# Designing a minibinder for a Paenibacillaceae DNA-entry nuclease

Target, DNA-entry nuclease: MQGDGVRYDRYNRMLYHPDYHPNQGKPYTTKENAYLCKHYIRGQVKTLALDMGRTEHSIRQHVNELRRLGQFDHYKSMVFKDE

Starting binder: GPRFFLNGEELTHAQYVALVERFDRRMQRELNRLEAQGRLTFDQVFAISERLDIAFGELFNGHPPGQRVDAAEAFRAIDRRIERAIRRAIRANQ

The predicted pose of the binder on its target:
């Protein structure tokens, strides 16, 4: 896969790549926040980031913000009627 | 990945995750309290959260497959590492 343009930081986390991170830079929706908070495990965000189409860095920063605002548990417990 | 043990008993994945979540929740409450008190800045809280993420990433991903890891020792080491970072950050604001 020469020339695919995938780059990694010094901790082996994928940097922004348009094919892997189509949602990077978009606001997080209510459903995204719930999905994120239900599946987030500290230090194990690689698969979650790819599932959400966002970089690991973006996921980590957003979790920190939600926790700082006291919203993490709110979204983690959120239930959607049509699931 | 590694095999995590607590008091000699191997943890299931779910048990390991629950310990990580409990540690993470406790730490986030401490960081939020310190920021609200003005003892840490917004940027310092994010930087310490970065150190925490790196530390747990190293714990989960940094061992040969099947290696025995004492969860209590590993979590205490992470706790000491992060508490040092917190104390250093507070001192830098004085």
């Amino acid at each position: 896969m020469q020339g695919d343009g995938v780059r990694y930081d010094r901790y082996n986390r994928m940097l922004y790549h348009p094919d892997y991170h189509p949602n990077q830079g978009k606001p997080y929706t209510t459903k995204e926040n719930a999905y994120l908070c239900k599946h987030y495990i500290r230090g194990q965000v690689k698969t979650l980031a790819l599932d959400m189409g966002r970089t690991e860095h973006s996921i980590r920063q957003h979790v920190n913000e939600l926790r700082r605002l006291g919203q993490f548990d709110h979204y983690k417990s959120m239930v959607f009627k049509d699931e | 990945g590694p095999r995590f043990f607590l008091n000699g008993e191997e943890l299931t994945h779910a048990q390991y995750v629950a310990l990580v979540e409990r540690f993470d929740r406790r730490m986030q409450r401490e960081l939020n309290r310190l920021e609200a008190q003005g003892r840490l800045t917004f940027d310092q809280v994010f930087a310490i959260s970065e150190r925490l993420d790196i530390a747990f990433g190293e714990l989960f991903n940094g061992h040969p497959p099947g290696q025995r890891v004492d969860a209590a020792e590993a979590f205490r080491a992470i706790d000491r590492r992060i508490e040092r970072a917190i104390r250093r950050a507070i001192r830098a604001n004085q």

All structures and outcomes here are computed predictions, untested by experiment.

## Around target R42

After D53T+I54A, how well is the binder predicted to bind? Far less well, so the starting sequence stays. In helix 2, binder D53 pairs with target R60, lies against R42 and hydrogen-bonds to the G43 backbone, while binder I54 touches target Y11. The variant gives up a charge and a hydrophobic contact and has no reliable placement on the target. Either mutation could be responsible.

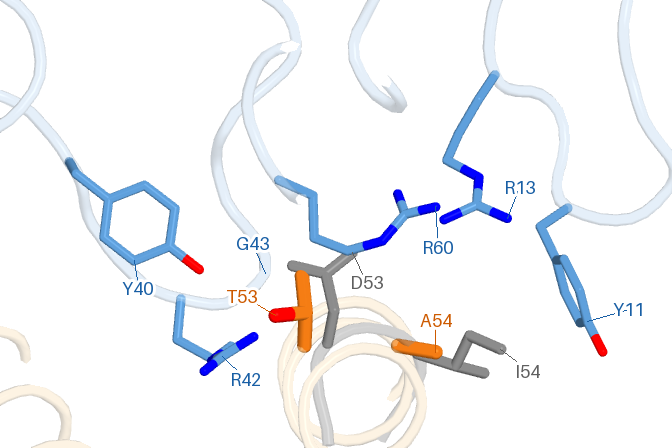
D53T+I54A overlaid on the starting pose near target Y11, R42, G43 and R60, with old side chains gray, new ones orange and target residues blue. The close-ups each come from a single predicted structure, whose polar contacts are dashed; the text goes by what most predictions agree on, which may be fewer bonds.

Is the V20Q variant expected to hold the target as well as before? Yes, and better, so it becomes the parent sequence. Binder V20, in helix 1, only grazes target R42. Glutamine reaches target I41 and R42 and hydrogen-bonds to the R42 backbone. Its extra length and polar tip probably outweigh a hydrogen bond lost between binder S49 and target N64.

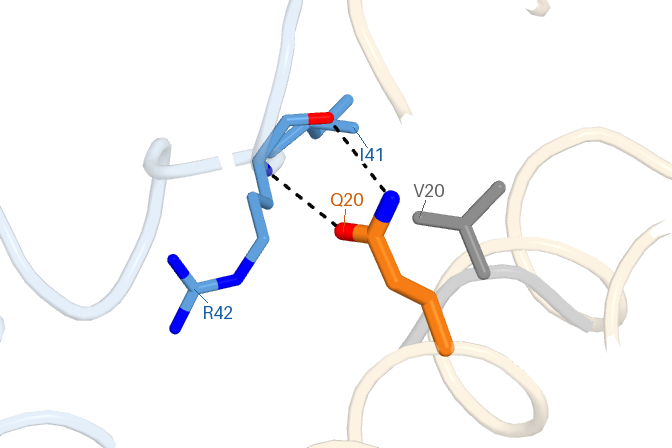
V20Q beside target I41 and R42.

## The charged face of helix 1

Will the target be bound less tightly after E21Y? Yes, much less tightly in the model, and the parent sequence stays. Binder E21 forms a salt bridge with target K76, which neutral tyrosine cannot replace. The binder adopts a different pose, with its Y21 against target K46 and L50, suggesting that the charge pair helps set its position.

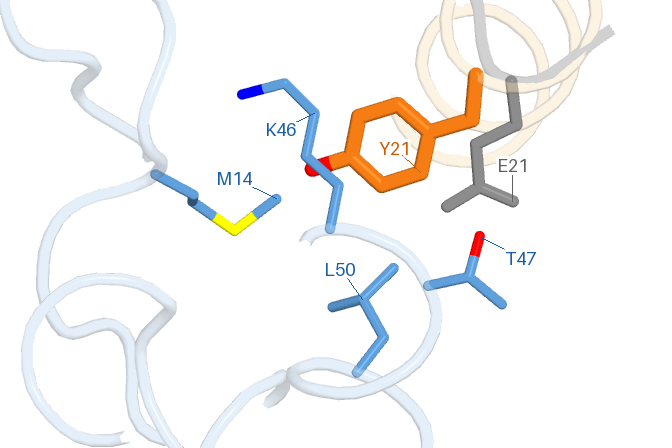
E21Y near target K46 and L50, with the parent binder overlaid on the variant's pose.

Is D24Q likely to harm binding? Yes, it is predicted to, and it is discarded. Binder D24 forms salt bridges with target R42 and R67. Glutamine still hydrogen-bonds to the first and touches the second, but a neutral amide seems a poor substitute for a negative charge between two arginines.

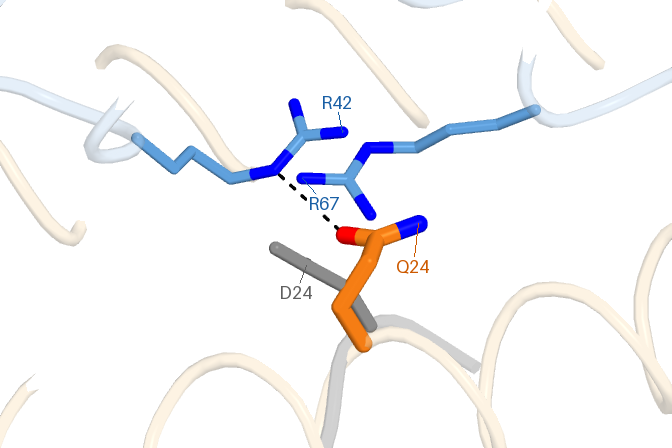
D24Q with target R42 and R67.

What is the call on E21D+F60Q: keep, cut or indifferent? Cut; predicted binding worsens. Aspartate keeps the charge at binder position 21 but barely reaches target K76, and the salt bridge disappears. In helix 2, binder Q60 touches target Q44 as phenylalanine did and adds a hydrogen bond to the R42 backbone. The shortened acid is a plausible cause, though the two effects cannot be separated.

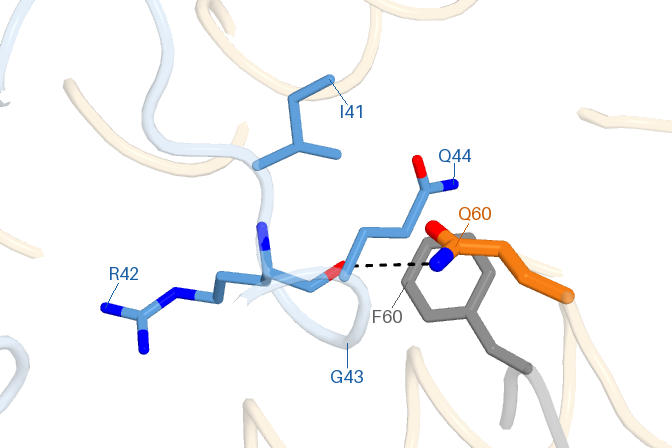
F60Q beside target I41, R42, G43 and Q44.

How well should the binder bind after R25K+E35G? Far less well, by prediction, so neither mutation is kept. Binder K25 preserves arginine's salt bridge with target D73, but G35 loses glutamate's bridge with target R68. Glycine also tends to destabilize helices. That makes E35G the likelier culprit, although neither mutation is tried alone.

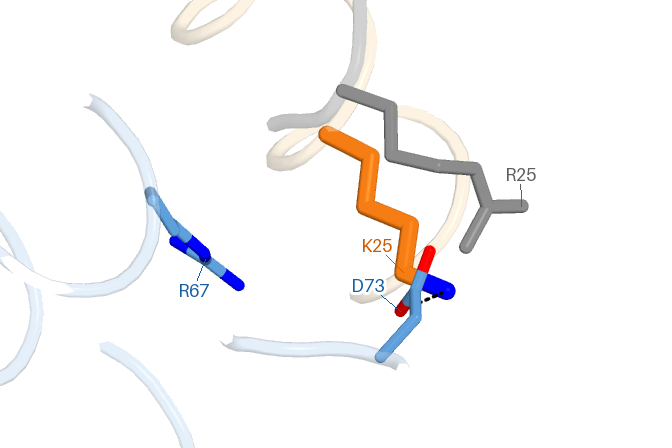
R25K with target R67 and D73.

## Along helix 2

Does the F42Q variant hold onto the target as well as its parent? Yes, about as well in the prediction, and the parent sequence stays. Binder F42 rests against target R68, and glutamine does the same. This contact apparently does not need an aromatic ring.

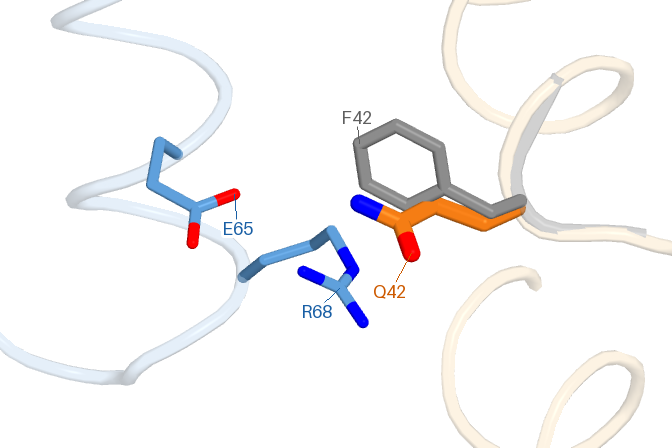
F42Q near target E65 and R68.

Does D53W loosen the predicted hold on the target? Yes, greatly, and it is dropped. In the parent sequence, binder D53 hydrogen-bonds to target Y40 and forms salt bridges with R42 and R60. With tryptophan, no dependable pose emerges. A bulky, uncharged ring probably suits this positive, polar site poorly.

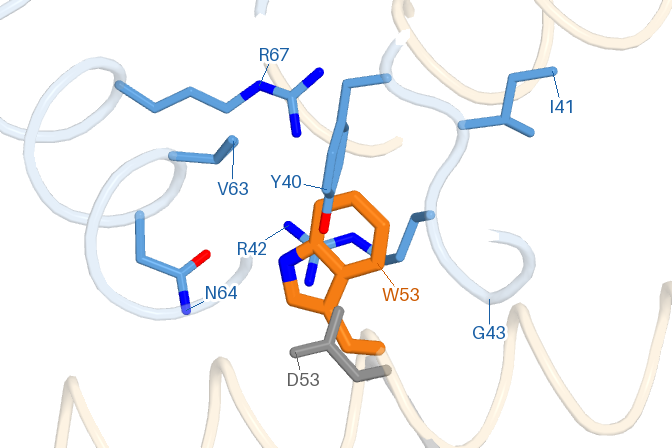
D53W overlaid on the parent's pose, among target Y40, R42, G43, N64 and R67.

Is F46M likely to be harmful? No, it is predicted to help binding, and it joins V20Q in the parent sequence. Binder F46 makes only glancing contact with target Q61, whereas methionine settles against target N64 and E65. A flexible chain may follow this helical surface better than a rigid ring.

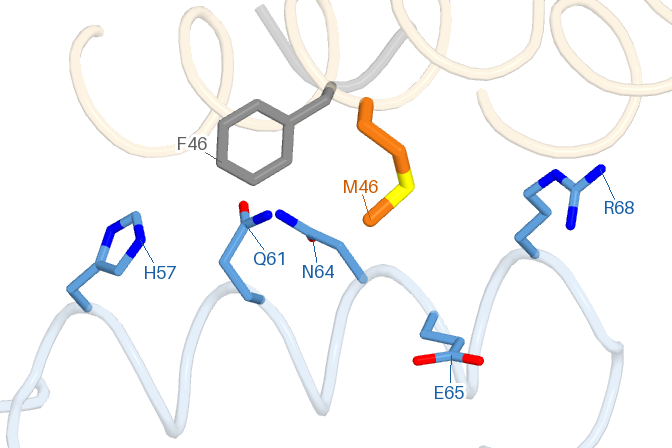
F46M near target Q61, N64, E65 and R68.

Should F60I be kept, cut or treated as neutral? Cut; computed binding weakens. Both side chains at binder position 60 touch target Q44, so the contacts do not explain the loss. Phenylalanine's broad face may cover that residue better.

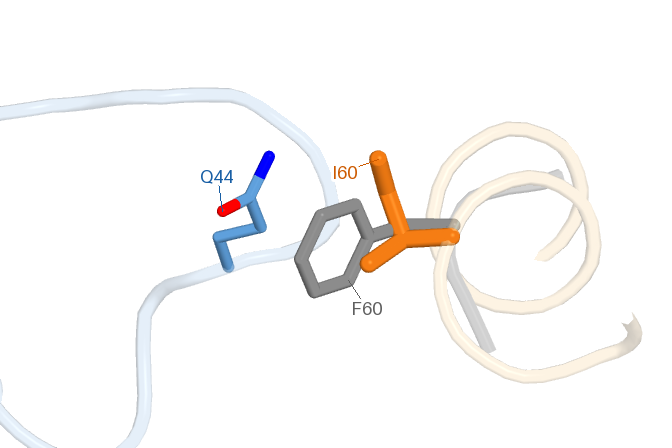
F60I beside target Q44.

With E50D, how well is the binder expected to bind? Less well, so glutamate stays. Binder E50 forms salt bridges with target R13 and R60. Aspartate retains both and also rests against R60, leaving no obvious cause among the contacts. Its shorter reach or weaker preference for helices may matter.

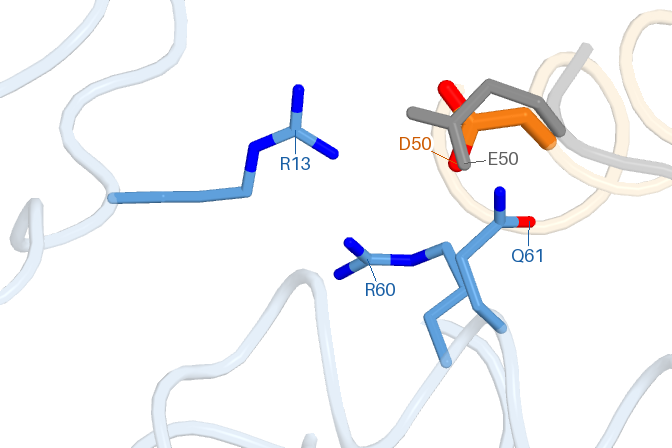
E50D with target R13, R60 and Q61.

## Helix 1 and the charge pairs

Can D24F+R25K hold the target as well as the parent sequence? No, its predicted hold is far weaker, and it is rejected. Binder D24 pairs with target R42 and R67, and binder R25 with target D73, but the variant cannot be placed with confidence. Losing the acid is the more plausible cause, since D24Q alone does harm and lysine reaches target D73 in R25K+E35G.

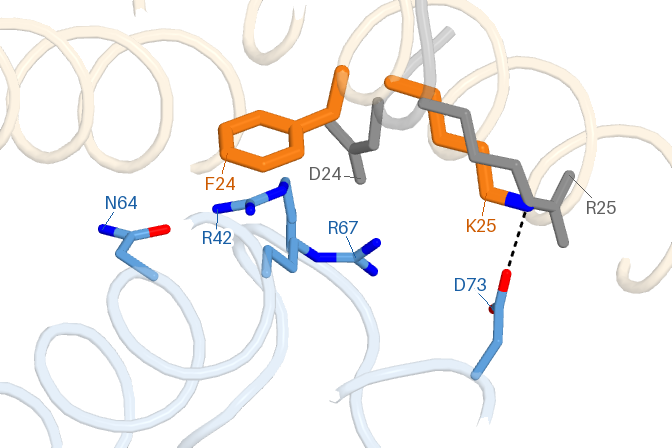
D24F+R25K near target R42, N64, R67 and D73.

Will modelled binding be less tight after E21M+D53G? Yes, far less, so the parent sequence stands. Binder E21 pairs with target K76, while binder D53 pairs with target R42 and hydrogen-bonds to Y40 and N64. With both acids gone, no trustworthy pose remains. Each position is sensitive when mutated alone, so both may contribute.

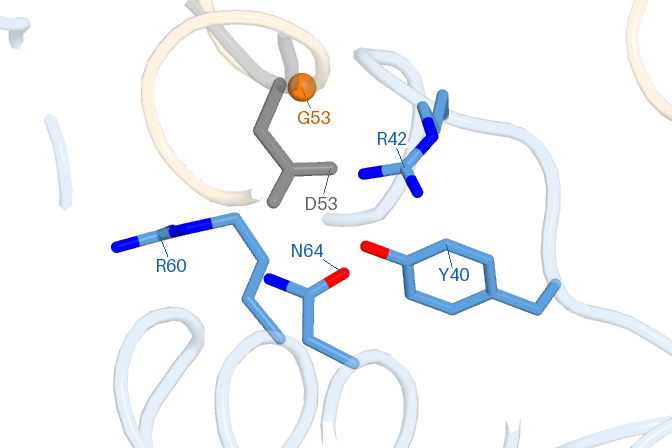
D53G overlaid on the parent's pose near target Y40, R42, R60 and N64.

Would Y16R be expected to hurt binding? Yes, severely, and it is not kept. Binder Y16 only brushes target I41 and Q44. Arginine adds a hydrogen bond to Q44, but binder Q20 no longer nestles against target I41 and R42. The new bond may come at its neighbor's expense, and added positive charge may be unwelcome on this arginine-rich target.

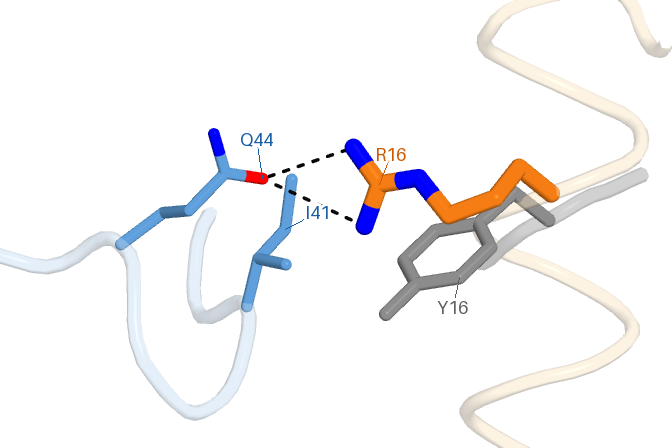
Y16R beside target I41 and Q44.

Keep, cut or indifferent on E21R? Cut; predicted binding falls sharply. Binder R21 still touches target K76, but two positive charges now sit where there was a salt bridge. Repulsion is the likely cost, and all the variants at this position point to a preference for an acid long enough to reach the lysine.

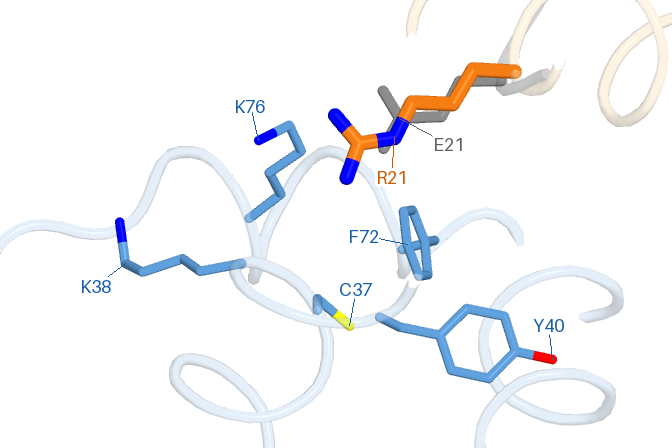
E21R near target Y40, F72 and K76.

## Facing target N64, R67 and R68

After F42Q+S49Y, how well does the binder bind? Better, the model predicts, and both mutations are carried forward. Binder Q42 keeps the contact with target R68. Binder S49 touches target N64 and makes a backbone hydrogen bond with R42, whereas tyrosine gives up that bond and spans N64 and R67. Binder Q28 also gains a hydrogen bond to target R67, and binder V45 meets target R68. Because F42Q alone is neutral in an earlier parent, the gain probably comes from S49Y, whose ring offers a broad surface to the arginine.

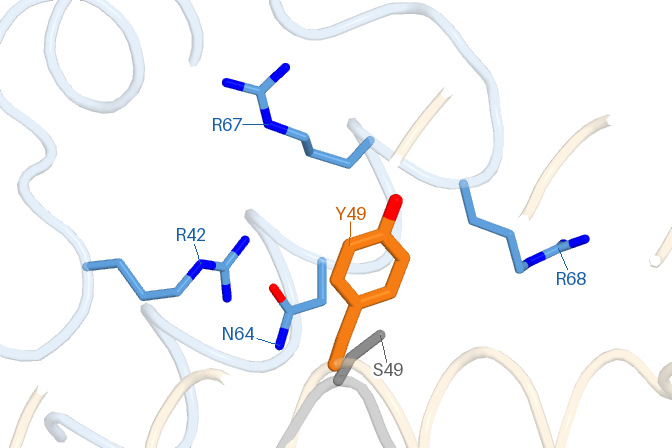
S49Y with target R42, N64, R67 and R68.

## What this target wants from a binder

The best design carries V20Q+F42Q+F46M+S49Y. It is predicted to bind far better than the starting sequence, with a confidently modelled interface.

Final binder: GPRFFLNGEELTHAQYVALQERFDRRMQRELNRLEAQGRLTQDQVMAIYERLDIAFGELFNGHPPGQRVDAAEAFRAIDRRIERAIRRAIRANQ

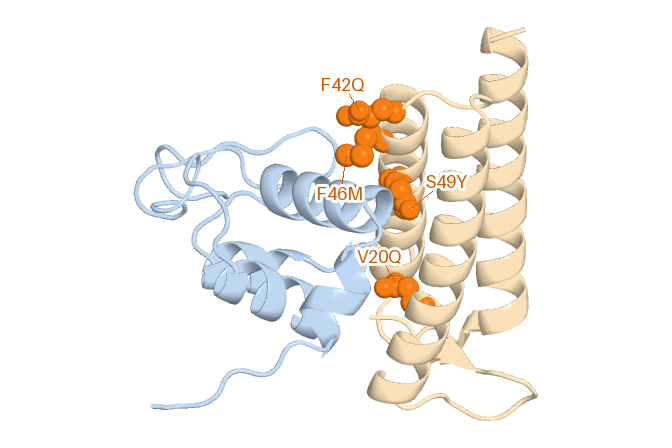
The final complex, with the target pale blue, the binder pale orange and side chains that differ from the start as orange spheres.

The predictions favor acids facing the target's positive residues: binder E21 at target K76, and binder D24 and D53 at target R42. Glutamate beats aspartate at binder position 50. Binder E35 pairs with target R68 and binder R25 with target D73, though these are only mutated alongside other residues.

Around those charges, the predictions favor side chains that reach the target and lie along it: binder Q20 at the target R42 backbone, binder M46 over target N64, E65 and R68, and binder Y49 against target N64 and R67. Binder position 60 prefers phenylalanine to isoleucine, while position 42 accepts phenylalanine or glutamine.

The changes to avoid, on these predictions, are removing or shortening the acids, putting a bulky ring in their place, and introducing arginine at binder position 16 or 21.